# Substitutions in a minibinder against a CopC domain protein

The target, a CopC domain-containing protein from Caulobacterales: MSKILFRAGVGALLAAALVTQASAHAHLVASEPANNAMGAAPKTIALHFSETLMPKFSKIEVSMNGAAVPVKAEIAKDTMTAVPASPFAPGTYQVKWHAVTADSHSVDGTVSFMVH

The starting binder, 94 residues long: SIVIRQVETPDYILREYEPDPEPSINGLRWRGLVSFKPSAEELAERFVDFAVEVIGDRDLVHEEVHESGRILVGIPDSVAQEDFDRAVDWLLAQ

Predicted structure:
């Protein structure tokens, strides 16, 4: 009796489970500027993640030649944005990000871009 | 961030991260993160109280409630390994 019920339930759940086997880890999906992009100074940096972030635990920082570049950062839902205090001067920039999700995952990365 | 310990119980998920060789700068670098289910709110509150007692600084124990009701508690990598280990050992014994 219980073995038959278990197999019937498992059969239906297996079909649903196969559909739901997506990655659990947060990761960077897209960045604006794109990594290693070269071009005009962007007005805003935007990073898009695969999951909703914990704002108080997450961070975005911008630097040029190891020196901090002042930005106004906002972290909400799956997005980090950074608006520079002054327009980006020509040079190569590094965007260091730290993303934390509600399930206690912490992931880091960088994005680089160049301004002409 | 490299996970060096992960513990999942019916009430929470703990992840401990490898310390950054550079000290955190005004930091959101985490030695450990604990995500409590909404049903474990009392345990989360007790853990925060104990961690604050062990660490000796309330500002070094970070807490945020997600809209799902999960409670995230974080201990930055500026906290000594010994104090972090004592706080976590207490939690694991509950």

The site included the target's M54, the helical residues K56 and F57, and a stretch from K96 to D108 in which two strands flank a loop at A102 and D103. The binder met it with a β-sheet and nearby loops. Every structure and binding outcome here was computed, and none was measured.

Each variant was made from the best design so far, the reference, and compared with it. All substitutions were in the binder.

## 1. Positions 15, 28 and 33

R15->Q, L28->Y and L33->Q were predicted to destabilize the complex severely, leaving no reliable pose. On the binder's second strand, R15 had hydrogen-bonded to target D103, S104 and H105. On the third, L33 had covered target F57 and V100. Shortening the first and making the second polar may both have hurt.

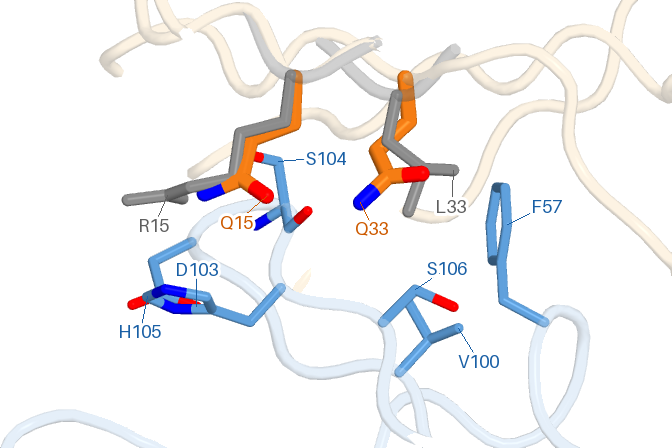
R15->Q and L33->Q overlaid on the earlier pose near target F57 and H105, with old side chains gray, new ones orange and target residues blue. Throughout, dashed lines are the polar contacts of just the one model drawn; the text follows the consensus of the predictions, so the two can differ.

## 2. Positions 33 and 63

With L33->Y and E63->L, predicted affinity was about the same, so the reference stayed. Tyrosine kept leucine's contacts with target F57, V100 and S104 and added a hydrogen bond to H98. There seemed to be room for a ring, but no net benefit.

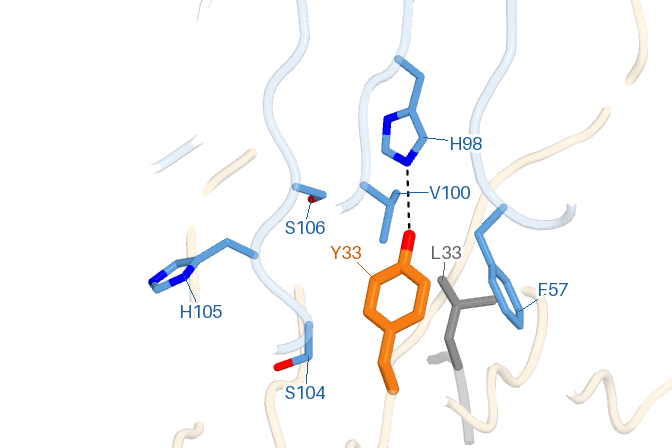
L33->Y beside target F57, H98 and V100.

## 3. Positions 1, 28 and 30

Predicted binding was weaker after three loop substitutions, S1->F, L28->W and W30->M. Phenylalanine lost serine's hydrogen bonds to target S106 and D108, and methionine lost tryptophan's bond to the backbone of target F57. Binder W28 rested against target K59 and H98, apparently too little compensation.

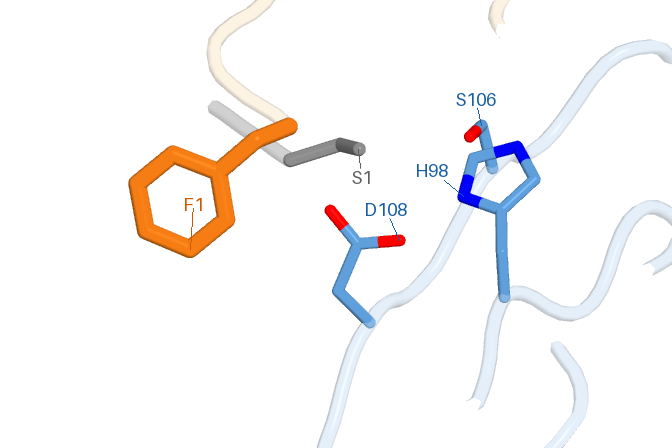
S1->F near target S106 and D108.

## 4. Positions 25 and 74

I25->Y and G74->F were predicted to diminish binding sharply, and no pose was trustworthy. Loop residue I25 had only grazed target K59, as strand residue G74 had target F57. Neither had much contact to lose, so the new rings may have crowded the interface or the fold.

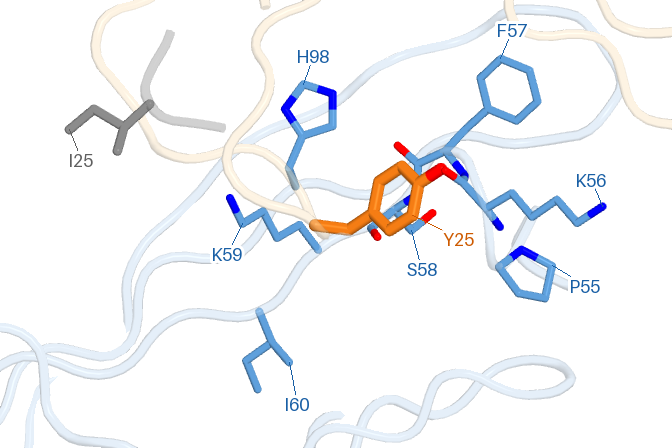
I25->Y overlaid on the earlier pose near target K59.

## 5. Positions 15, 28 and 72

Combining R15->T, L28->E and L72->F gave far lower predicted affinity and an uncertain pose. Threonine was probably too short for arginine's hydrogen bonds. L72, on the fifth strand, had nestled against target M54, F57 and S104, where a rigid ring might fit less well.

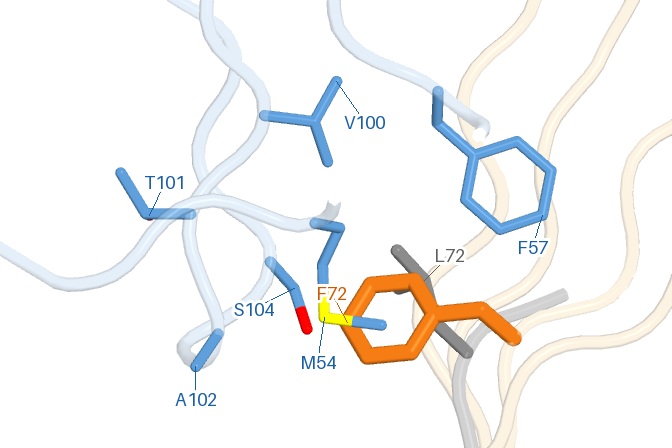
L72->F near target M54 and F57.

## 6. Positions 15, 72 and 73

Predicted binding was much weaker with R15->L, L72->V and V73->F, and the binder shifted. Leucine touched target S104 but could not supply arginine's hydrogen bonds, and binder S1 lost its bond to target S106. V72 still met target M54 and F57, so keeping those nonpolar contacts was evidently not enough.

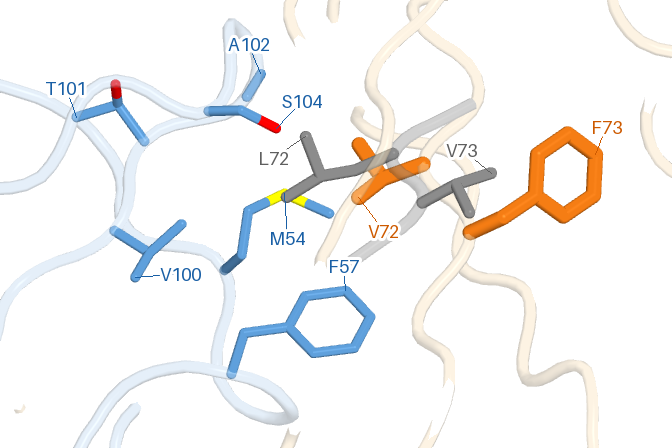
L72->V and V73->F near target M54, F57 and A102.

## 7. Positions 64, 66 and 72

E64->W, H66->Y and L72->Y were predicted to destabilize the complex greatly, with no dependable pose. All three original strand residues had touched target M54. Three larger side chains around one methionine may have held the sheet away.

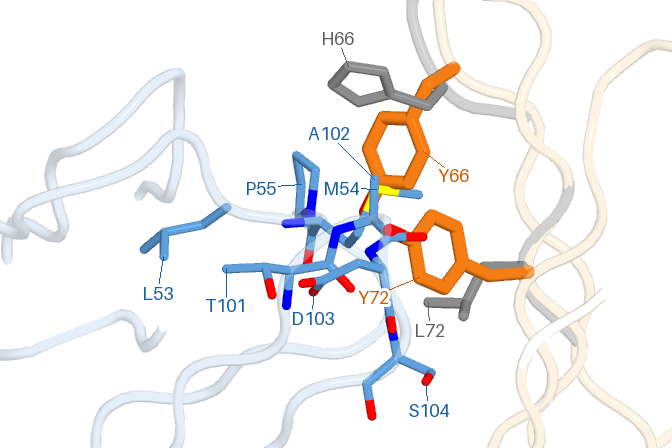
H66->Y and L72->Y overlaid on the earlier pose near target M54 and A102.

## 8. Positions 15 and 66

For R15->F with H66->W, predicted affinity fell steeply and the binder's placement was unresolved. Phenylalanine removed arginine's hydrogen-bond donors, while tryptophan added bulk where histidine had met target M54 and A102. Either could have been responsible.

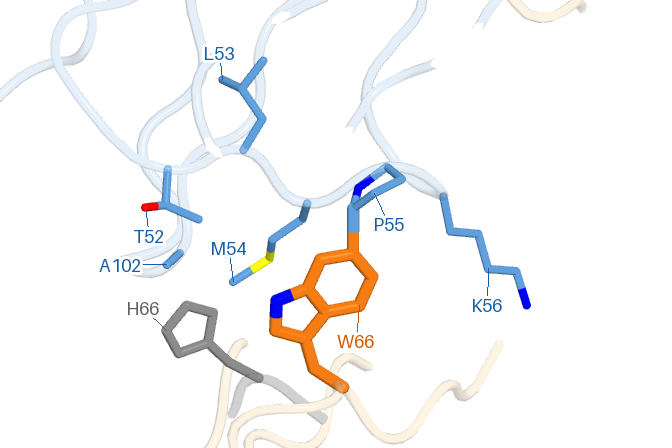
H66->W beside target M54 and A102.

## 9. Positions 15, 62 and 66

R15->S, H62->W and H66->V made predicted binding far weaker, again without a credible pose. Serine lacked arginine's reach, and tryptophan enlarged a fourth-strand residue already against target F57. Valine's own effect could not be separated from theirs.

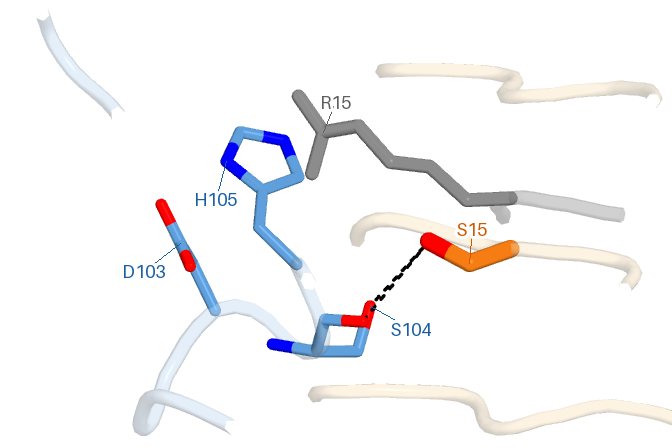
R15->S near target D103, S104 and H105.

## 10. Positions 28 and 64

The pair L28->Y and E64->L was predicted to diminish binding greatly. Binder Y28 gained contacts with target S58, K59 and H98. L64 still touched target M54, K56 and F57, but lost the hydrogen bond to K56's backbone. Removing a negative charge beside that lysine may have been costly.

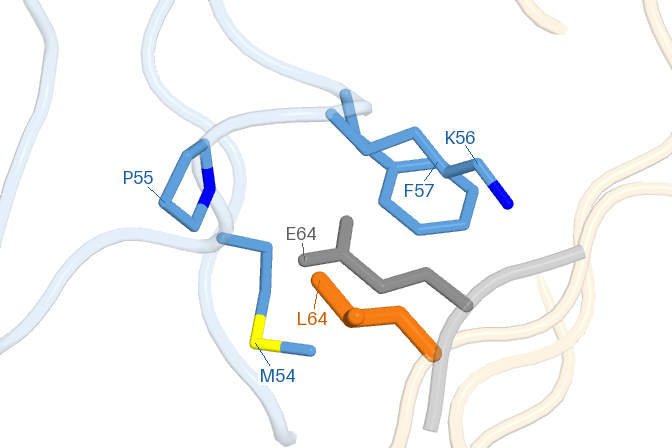
E64->L beside target M54, K56 and F57.

## 11. Positions 35, 63 and 64

Predicted affinity was much lower for S35->Y, E63->Y and E64->D. On the third strand, serine's small hydroxyl side chain had bonded to the backbone of target A102. Tyrosine lost that bond, and binder R15 lost its own to target D103, suggesting a disturbed fit along this loop. Binder D64 no longer reached target M54.

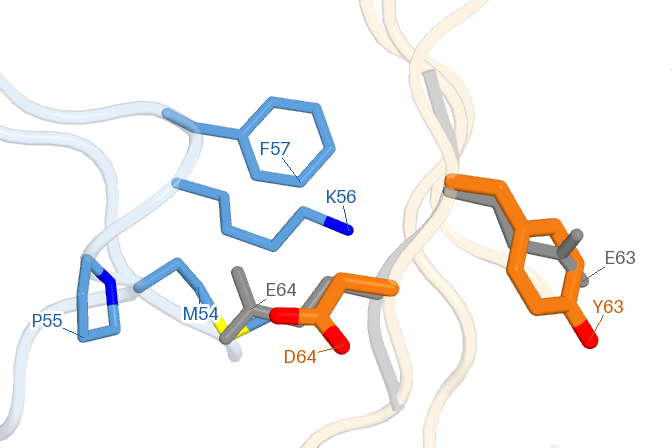
E64->D and E63->Y near target K56 and F57.

## 12. Positions 66 and 70

H66->S and R70->Q were predicted to boost binding, and this variant became the reference. Serine kept the contact with target M54, while glutamine settled against target A102, which arginine had only brushed. Binder E67 gained a salt bridge to target K77, and binder N26 a backbone hydrogen bond to target K59. Smaller side chains may have let the sheet seat better.

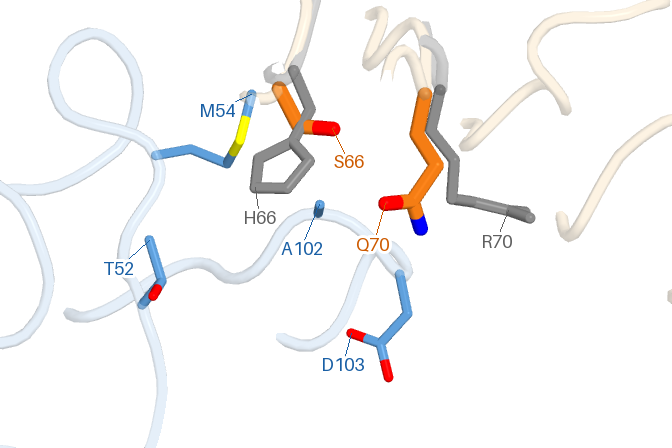
H66->S and R70->Q near target M54 and A102.

## 13. Positions 15 and 67

R15->Q with E67->T left predicted binding far weaker than the new reference's. Glutamine held on to target H105 but lost the bonds to D103 and S104. In the loop at 67, neutral threonine gave up the salt bridge to target K77. Both losses plausibly mattered.

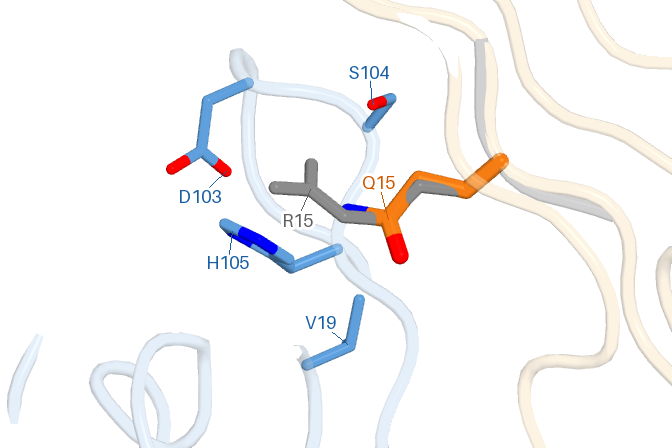
R15->Q near target D103 to H105, with the old binder overlaid on the new pose.

## 14. Positions 13 and 62

I13->K and H62->L were predicted to destabilize the complex substantially. Lysine, like isoleucine, only skimmed target D103 and S104. Leucine lost histidine's contact with target F57, and binder E64 lost touch with target M54. Histidine's flat ring may have suited that phenylalanine better.

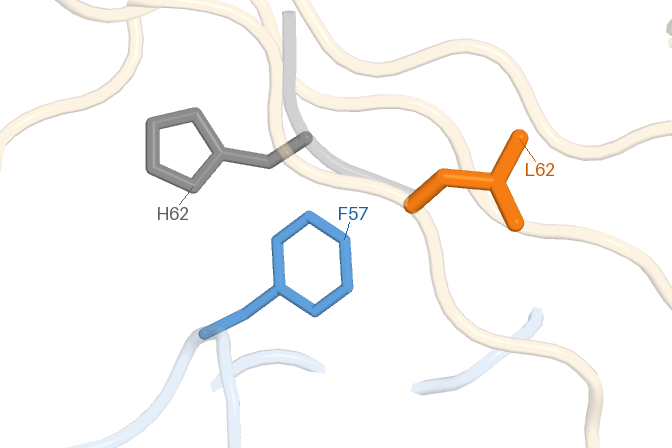
H62->L near target F57, with the old binder overlaid on the new pose.

## 15. Positions 25, 35 and 67

After I25->S, S35->I and E67->D, predicted affinity was far lower and the pose doubtful. Binder I25 had lain against target K96. Isoleucine at 35 had no hydroxyl to offer target A102, and aspartate may have been too short to reach target K77.

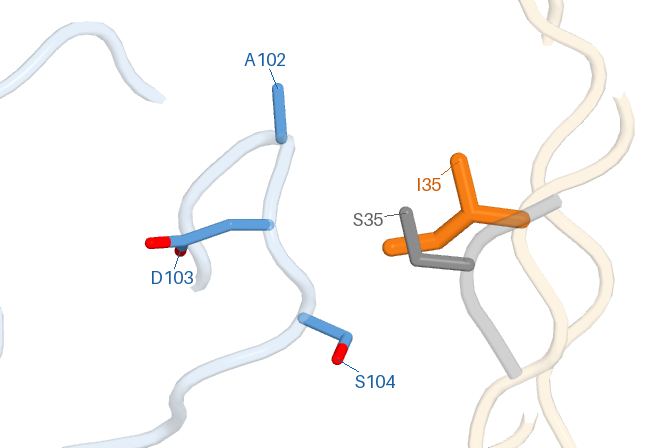
S35->I near target A102, D103 and S104.

## 16. Positions 28, 29 and 64

Predicted binding was stronger with L28->A, R29->H and E64->D, and all three were carried into a new reference. The two loop positions made little contact before or after. Binder D64 kept its charge and its contacts with target M54, K56 and F57, though not the hydrogen bond, which thus appeared dispensable.

Binder D20 gained a salt bridge, and binder E22 a backbone hydrogen bond, to target K96. Trimming the loop may have let it settle, but no substitution was tested alone, and E64->D had also been part of variant 11.

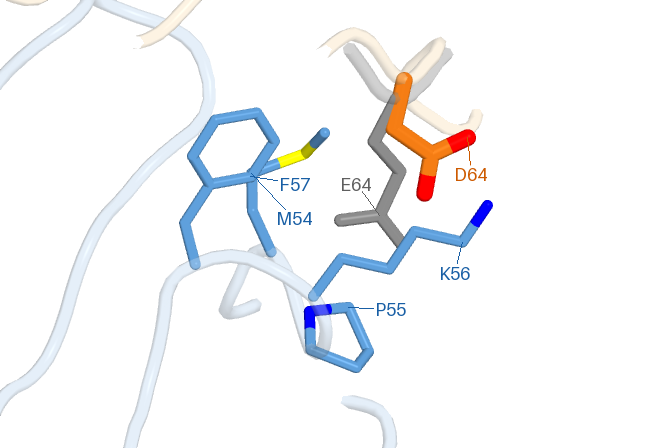
E64->D beside target M54, K56 and F57.

## 17. Positions 67 and 74

E67->V and G74->D were predicted to diminish binding drastically, leaving the pose in doubt. Valine could not pair with target K77, and aspartate put a charge close to target F57, where glycine may have been needed for lack of room.

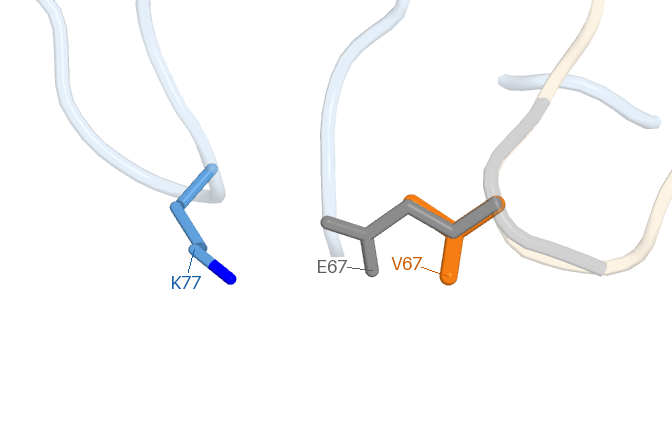
E67->V overlaid on the earlier pose near target K77.

## 18. Positions 70 and 77

Q70->R and D77->E left predicted affinity essentially unchanged and were not kept. Arginine loosened the contact with target A102, and the binder's loop position 77 made no lasting contact either way. Glutamine at 70 therefore seemed unnecessary in this background.

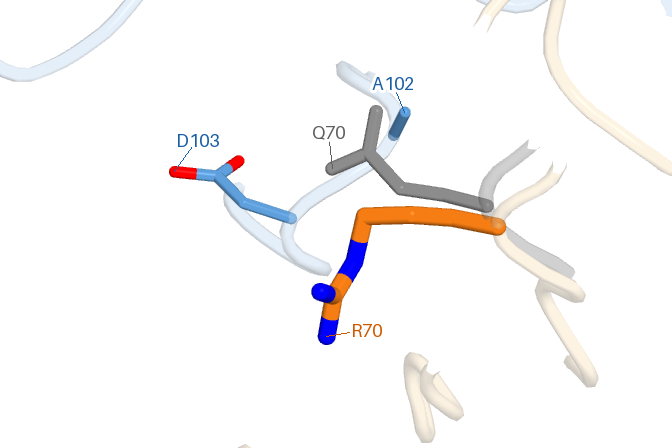
Q70->R near target A102 and D103.

## 19. Positions 24 and 54

With S24->D and V54->A, predicted binding held about level, and the reference stayed. The loop aspartate sat near the like charge of target E61, and binder I25 lost contact with that residue, at little apparent net cost. The binder's helical position 54 stayed off the interface.

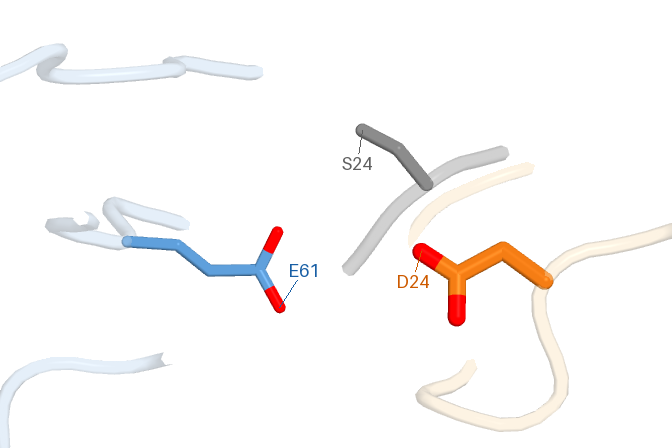
S24->D near target E61, with the old binder overlaid on the new pose.

## What the predictions favor

The best design was variant 16, which carried L28->A, R29->H, E64->D, H66->S and R70->Q. Its predicted binding was stronger than the starting binder's, and its interface was modelled with confidence.

The final sequence: SIVIRQVETPDYILREYEPDPEPSINGAHWRGLVSFKPSAEELAERFVDFAVEVIGDRDLVHEDVSESGQILVGIPDSVAQEDFDRAVDWLLAQ

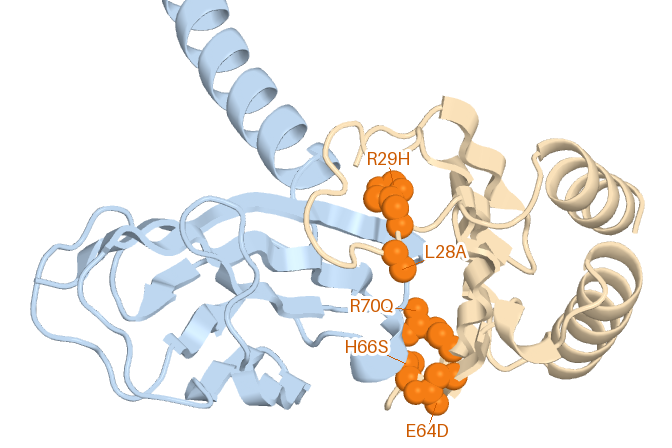
The whole final complex, with the target pale blue, the binder pale orange and side chains that differ from the start as orange spheres.

Because substitutions came in groups, the preferences at single positions were inferences. The predictions favored covering the target's M54, F57 and V100 with binder L33 (or tyrosine), L72, W30 and H62. Along the target's A102 to D108, they favored hydrogen bonds from binder S1, R15, Y17 and S35. Every variant that replaced R15 or S35 had much weaker predicted binding.

Around the rim, they favored acidic binder residues facing the target's lysines: D20 at K96, D64 beside K56 and E67 at K77. Small side chains at binder positions 28 and 66 accompanied the predicted gains. The changes to avoid were large rings at 64, 66 and 72, a side chain at 74, and trading the polar anchors for hydrophobic bulk.